The site on uracil phosphoribosyltransferase poses a mixed chemical problem. An extended strand, rich in lysines, runs beside a helix that carries both acidic and basic side chains, with a few nonpolar groups among them. A binder has to accommodate backbone hydrogen-bonding groups, charges of both signs and hydrophobic surface in one small area.

Target sequence: MELSINKTKKLIVCTHPLISNNLAILRNKNTPSENFRRAVQKIAHVLFYKATKNLPVSTTSIETPLTTLKAEIIAPDAEIIIAPILRAGLIFSDAALEILPQARIHHIGLYRDEETLKPVPYYNNLPPSFKSPDRTFIYLLDPMLATGGSAVAAVKMFTEMNIPQENITFVSLISSPEGIERLTSKYDSINIVTASVDSGLNEIGYILPGLGDAGDRAFNTSY

Starting binder, a 65-residue minibinder: MTEEEVLAVQVKAFRPALAVAEAAKRASGDPGASVTVTVEVELPVFDDETGEVRMERIQYPIEID

Here is the predicted structure of the unmutated complex.
């Protein structure tokens, strides 16, 4: 067996008193959907600030009312893609666009077959190709990184379009060790930014302690 | 080894690496500090194309920010 030093896993766990406070709100089973969504938005702003810290910048001249200076802006040739994984990833969309108003949004339709636990694609409106894949940056959004199956399927869509793994970031509220390892064992150079790594998964693939079903809680469909 | 058995081994190595990173953040005593712990571990890896398992040296840079 030949060993090499060529596998690097990138994980950022974002901590902050405001994240802890809002995670507690999300985890509380009695939190109504309205307050759940608001707590998600507060956490999402922090996650996106951390997730975007390495976006390329360029220098441009800016005129203030008093003088001219050279200032840094996000590089105009950087294509920024926000890709919410439907349905639960939608809860991140407003915060993402508020932080990244120049971004394009491409929704990714995947659901989990409850018997096989495998993802089943049903929707995307991705273009046939990206003009400059090396300068295209993907932010995949899913509040729960559970088994990792949907994450792997979504990342595959972009790597098949020649997006470098280093330009792909998976953003979650809560991740399991199993989901993190499945994703990074398939794609060893992607970035993962999360607010919490929980204990693990139960027998049916739910994160423990978790917060239940993020989509149902955010969109008030817990019948 | 099956793919799921390989994953289970990788998870077993990940859990203590994360715990070390979390402990280092707590020990810093500075909630504004970003702490990165990089753990290098030799672990089995499953090759999707061949179905074979090989040992690889994997780096775990875990940042607690």
């Amino acid at each position: 067996m030949e060993l090499s030093i060529n596998k690097t896993k990138k994980l950022i766990v974002c901590t902050h008193p405001l994240i802890s406070n809002n995670l507690a709100i999300l985890r509380n089973k009695n939190t109504p959907s309205e307050n759940f969504r608001r707590a998600v938005q507060k956490i999402a702003h922090v996650l996106f600030y951390k997730a975007t810290k390495n976006l390329p910048v360029s220098t441009t001249s800016i005129e203030t009312p008093l003088t001219t200076l050279k200032a840094e802006i996000i590089a105009p040739d950087a294509e920024i893609i926000i890709a919410p994984i439907l349905r639960a990833g939608l809860i991140f969309s407003d915060a993402a666009l508020e932080i990244l108003p120049q971004a394009r949004i491409h929704h990714i339709g995947l659901y989990r077959d409850e018997e096989t636990l495998k993802p089943v694609p049903y929707y995307n409106n991705l273009p046939p190709s990206f003009k400059s894949p090396d300068r295209t940056f993907i932010y995949l959004l899913d509040p729960m990184l559970a088994t990792g199956g949907s994450a792997v399927a979504a990342v595959k869509m972009f790597t098949e379009m020649n997006i470098p793994q280093e330009n792909i970031t998976f953003v979650s509220l809560i991740s399991s060790p199993e989901g993190i390892e499945r994703l990074t064992s398939k794609y060893d150079s992607i970035n993962i930014v999360t607010a919490s790594v929980d204990s693990g998964l139960n027998e049916i693939g739910y994160i423990l302690p978790g917060l239940g079903d993020a989509g149902d809680r955010a969109f008030n469909t817990s019948y | 080894m099956t793919e799921e058995e390989v994953l289970a081994v990788q998870v077993k190595a990940f859990r203590p690496a994360l715990a070390v990173a979390e402990a280092a953040k707590r020990a810093s005593g500075d909630p504004g500090a970003s702490v990165t712990v990089t753990v290098e571990v030799e672990l089995p890896v499953f090759d999707d194309e061949t179905g074979e398992v090989r040992m690889e040296r994997i780096q775990y840079p875990i940042e607690i920010d």

All structures here are predictions, and every stated effect on binding comes from a computed assessment of the interface rather than an experiment. In the starting model, the binder's second strand pairs with the target strand from K7 to V13, while its first helix lies against the target helix from P177 to K186. Mutations always refer to the binder, and each mutant is built on the running best and compared with it.

With L7→R + M55→Y, the modelled interaction gets far weaker. Binder L7 rests against target E181 and R182, whereas M55 has no steady contact. The mutant has no reliable docked arrangement, so its new contacts cannot be read. An arginine beside target R182 or an aromatic ring at binder position 55 could be responsible. The starting design stays the running best.

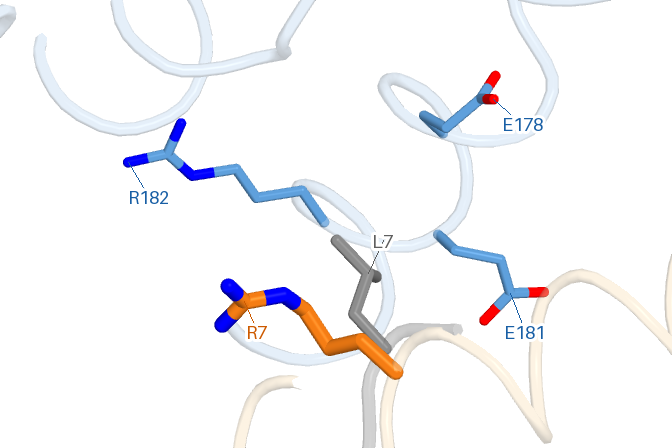
L7→R near target E178, E181 and R182, with the old side chain in gray, the new one in orange and target residues in blue. Dashes in these pictures mark polar contacts in a single prediction; some don't hold up in repeat predictions, and the text doesn't count them.

E3→Q + R15→K scores below the running best and is dropped. Neutral Q3 gives up the salt bridge to target K186. K15 still touches target P177 and hydrogen-bonds to the backbone of S199, but loses the arginine's salt bridge to E178. The lost charge pairs probably explain the decline, though their shares cannot be separated.

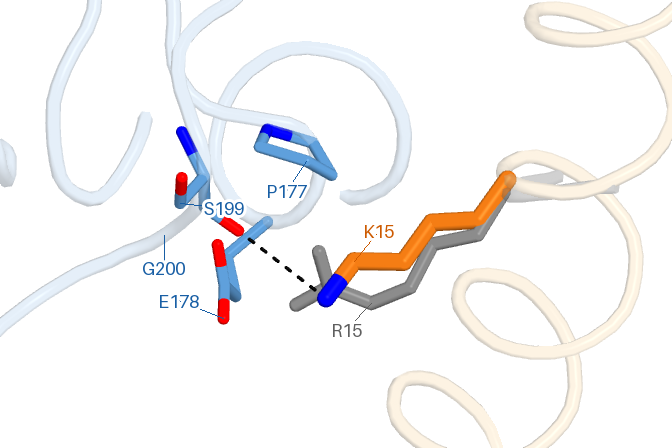
R15→K with target P177, E178, S199 and G200.

K25→E + E56→G + E63→N outperforms the running best in silico. Binder position 25 goes from grazing target T15 to no steady contact, and G56 trades the glutamate's contact with target K7 for a faint one with L3 and I5. N63 keeps the backbone hydrogen bonds to target L11 and V13 and the contact with I12, but loses the salt bridge to K53. Elsewhere, binder Q10 and Q59 lose contact with target E181 and I5 respectively, while V45 settles against target I5 and K7 and R57 gains a backbone hydrogen bond to I5. Longer strand pairing may account for the gain. All three mutations are carried forward.

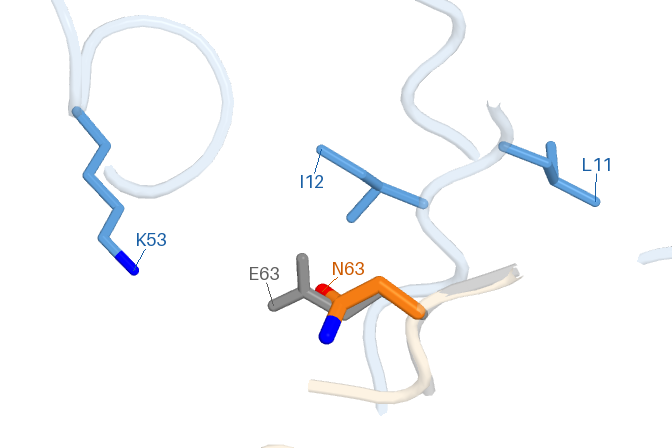
E63→N with target L11, I12 and K53.

On its own, L18→K makes the modelled interaction much weaker. The leucine lies against target V197, and with lysine the binder no longer docks convincingly. The likely cause is a charged group placed where two nonpolar side chains shield each other from water. L18 stays.

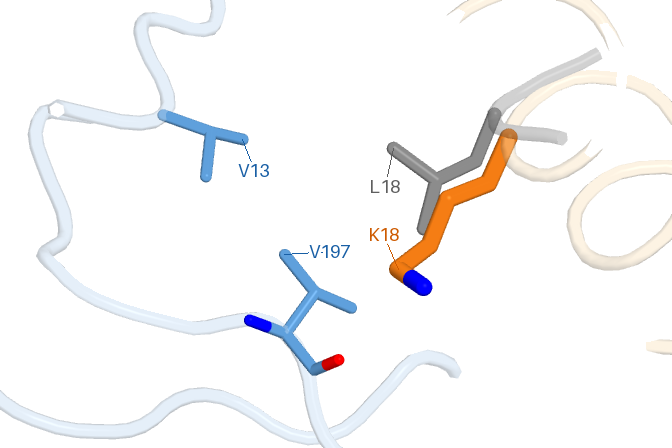
L18→K near target V13 and V197.

The mutant E4→P + V11→A scores far below the running best and is discarded. Binder E4 forms a salt bridge with target R182, and V11 fits against target P177, E178 and E181. No dependable complex is predicted afterwards. Proline removes the charge and can disturb a helix, while alanine offers less surface for packing, so either could be the cause.

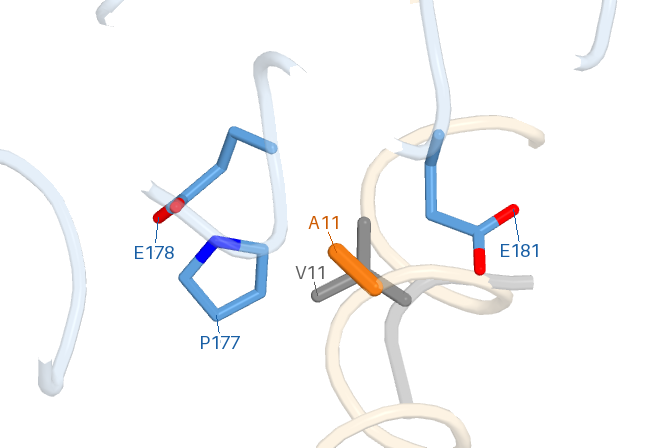
V11→A near target P177, E178 and E181.

F14→D underperforms by a wide margin in silico. The phenylalanine touches target L11, P177, I180, E181 and V197, spanning the strand and the helix, and the aspartate mutant has no well-defined binding position. A short carboxylate presumably cannot fill this largely nonpolar pocket, is costly to strip of water and would sit near target E181. F14 is retained.

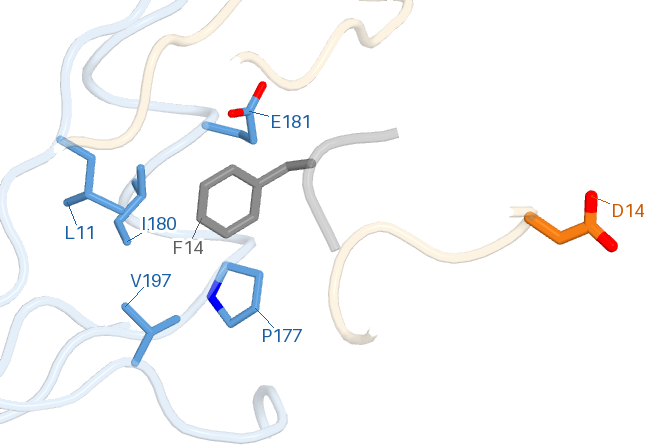
F14→D, laid onto the earlier design's pose, with target L11, P177, I180, E181 and V197.

With P61→V + N63→R, the modelled interaction gets stronger. Binder P61 lies against target T8, K9 and K10 and makes a backbone hydrogen bond with L11. Valine gives up that packing but bonds to the backbones of both K9 and L11. Unlike proline, it has an amide hydrogen to donate, and it favors strands. R63 preserves the asparagine's contacts while bringing a positive charge near target K53. Better strand pairing is therefore the likelier explanation, although neither mutation is isolated. Both join the running best.

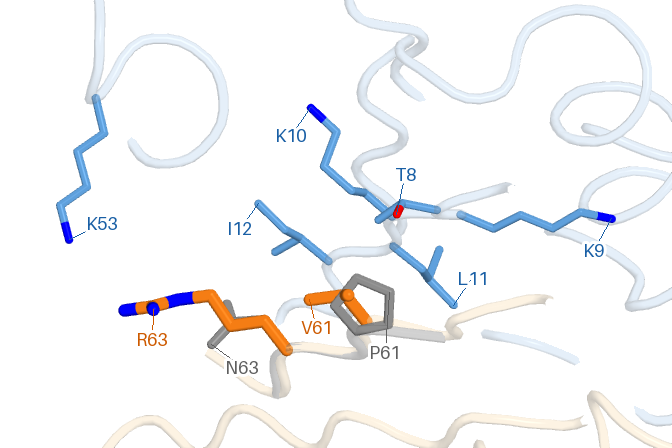
P61→V + N63→R with target T8, K9, K10, L11, I12 and K53.

R15→E + R63→Y scores below the running best. E15 still touches target P177 but loses both the salt bridge to E178 and the hydrogen bond to the S199 backbone. Y63 keeps the strand contacts and removes the like charge near target K53, while binder I62 slips off target L11. The charge reversal at position 15 is the more plausible cost, since it sets an acid near target E178. Neither mutation is kept.

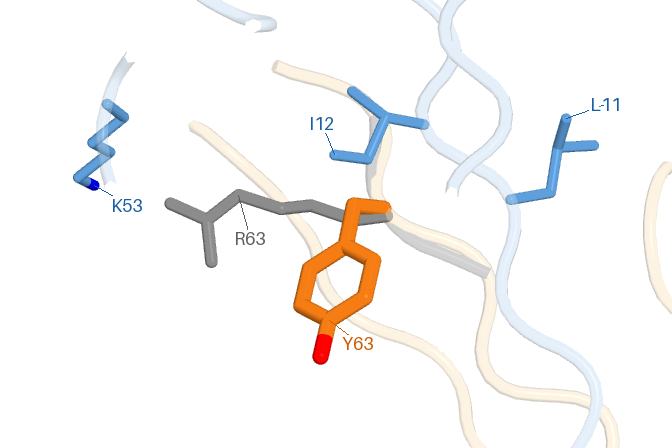
R63→Y with target L11, I12 and K53.

For D48→Y + R57→V + R63→L, the modelled interaction is essentially unchanged. In the binder's loop, Y48 exchanges the salt bridge to target K186 for a hydrogen bond to S185, and packs against both. V57 lies against target L3 and I5 and shifts a backbone pairing from I5 to N6, while L63 preserves the strand contacts. Binder Q59 gains contact with target I5, but E3, L7 and V45 lose their contacts with target K186, E181 and I5, respectively. Gains and losses seem to cancel, and the running best stands.

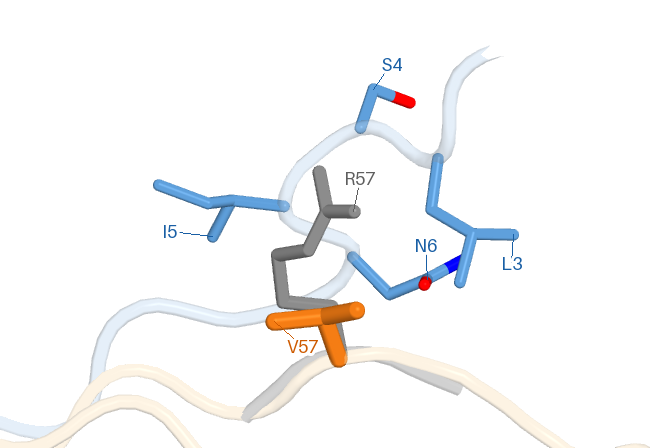
R57→V with target L3, S4, I5 and N6.

L7→H + M55→W + I64→N falls far below the running best in silico and is set aside. H7 keeps the leucine's contacts with target E181 and R182, and adds packing on E178 and a hydrogen bond to its backbone. W55 only brushes target L3, S4 and I5, much as methionine brushes I5. N64 loosens the isoleucine's hold on target V13 and T15. Binder L18 gains target P177, but F14 loses V197 and I62 loses L11. Poorer nonpolar packing may contribute, though the contacts do not clearly explain so large a drop.

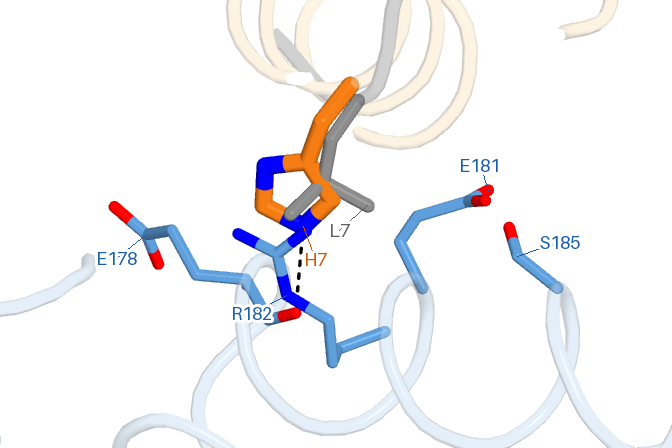
L7→H with target E178, E181, R182 and S185.

R54→E + R63→E scores level with the running best and is not adopted. Binder position 54 touches target I5 with either charge. E63 keeps the strand contacts and replaces the like-charge pairing with a salt bridge to target K53, and binder R57 gains a hydrogen bond to target N6. The absence of a net gain suggests that charge at position 63 matters little, perhaps because water screens it.

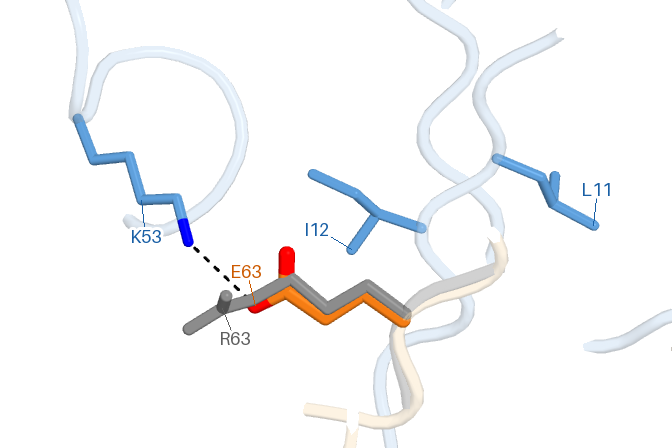
R63→E with target L11, I12 and K53.

L7→N + Q59→N + I64→R performs about the same in silico, leaving the running best in place. N7 only skims target E181 and S185. N59 holds the backbone bonds to target K7 and K9, but leaves T8 and hydrogen-bonds to N6. R64 still packs against target V13 and T15, presumably through its long aliphatic stem. Binder Q10, L18 and E25 gain contacts with target E181, P177 and T15, respectively, while E4, F14 and I62 lose theirs with target R182, V197 and L11. Leucine is thus replaceable at position 7 in this setting. That raises suspicion of the aromatic residues at position 55, which accompany both L7→R and L7→H but are never tested alone.

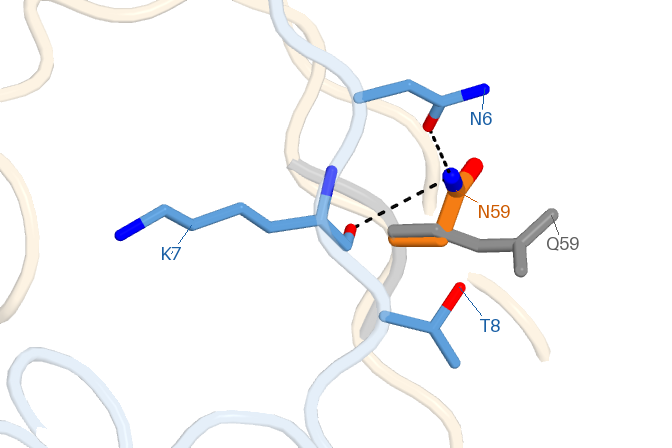
Q59→N with target N6, K7 and T8.

Q10→H outperforms the running best in silico. The glutamine hydrogen-bonds to target K9 and S185. Histidine keeps the bond to K9, drops the one to S185 and rests against E181, while binder I58 gains contact with target K7. The ring probably helps by combining a polar edge for the target strand with a flat face for the target helix. H10 is carried forward.

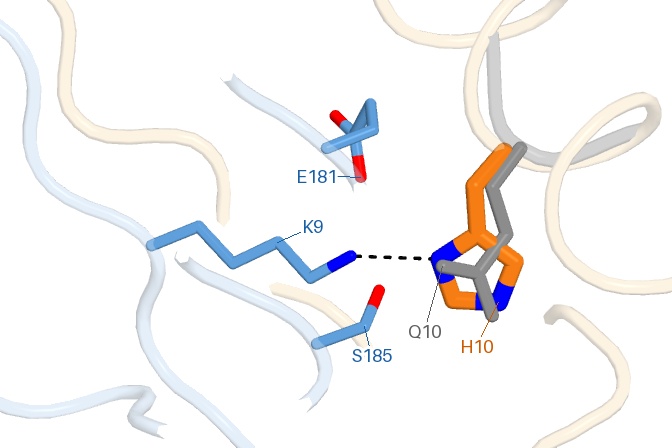
Q10→H with target K9, E181 and S185.

The modelled interaction gets weaker with F14→L + I58→L. L14 reaches target P177 and I180 but no longer L11, E181 or V197, and L58 keeps target K9 while losing K7. Binder R15 also moves, leaving target P177, E178 and S199 to bond with the backbones of V197 and D198. Leucine appears too small to span the pocket, though the change at position 58 may share the cost. Both are rejected.

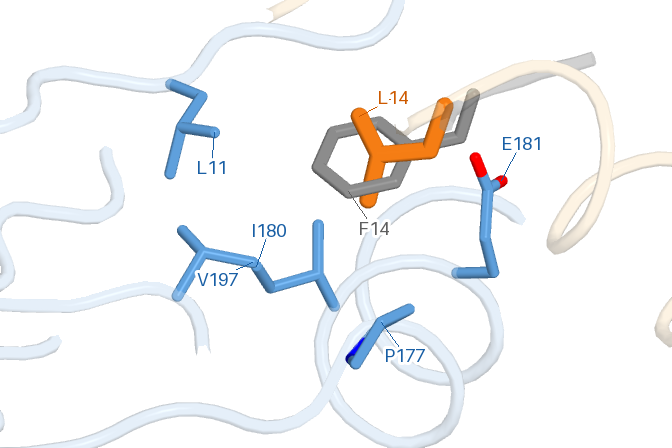
F14→L with target L11, P177, I180, E181 and V197.

E22→R + V37→T scores neither above nor below the running best to any clear degree. R22 adds a hydrogen bond to the backbone of target V197 where glutamate has no steady contact, and binder position 37 stays off the interface. A peripheral bond from a flexible side chain probably earns little. The mutations are not kept.

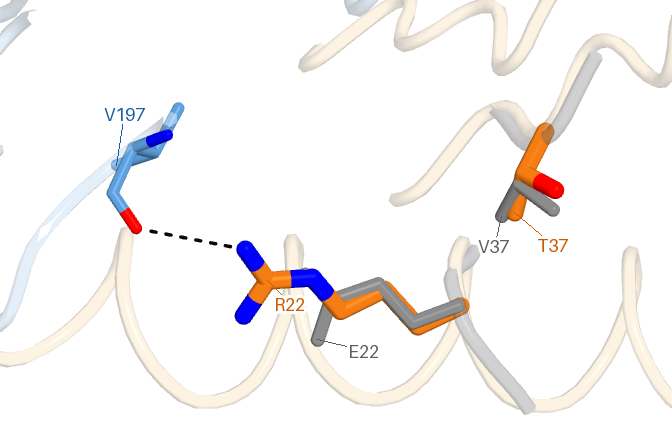
E22→R + V37→T, with target V197 drawn.

The best design overall carries Q10→H + K25→E + E56→G + P61→V + E63→R. It scores far above the start, and its interface is predicted with confidence.

Final binder: MTEEEVLAVHVKAFRPALAVAEAAERASGDPGASVTVTVEVELPVFDDETGEVRMGRIQYVIRID

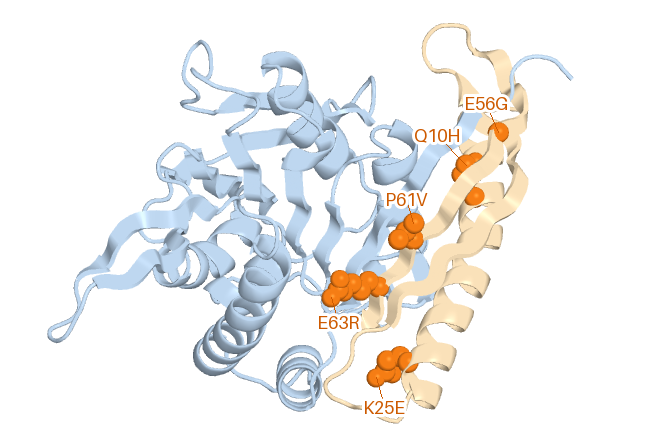
The final complex, with the target in pale blue, the binder in pale orange and side chains that differ from the start as orange spheres.

For this target, the predictions favor a binder strand, positions 57 to 65, paired backbone to backbone with the target from I5 to T15. Position 61 seems to suit a strand-forming residue such as valine better than proline. Position 63 keeps its pairing with acidic, basic, polar and nonpolar side chains, so a salt bridge to target K53 appears optional.

On the binder helix, the predictions favor a large aromatic at position 14 for the pocket around target L11, P177, I180 and V197, leucine at 18 against target V197, and histidine at 10 between target K9 and E181. Less directly, they support valine at 11, arginine at 15 facing target E178, and acids at 3 and 4 facing target K186 and R182, although each of the acids' salt bridges is lost in some mutant without a net cost. The clearest things to avoid are aspartate at 14 and lysine at 18. Smaller side chains at 11 or 14, proline at 4 and aromatics at 55 also deserve caution, but that evidence comes only from combined mutations.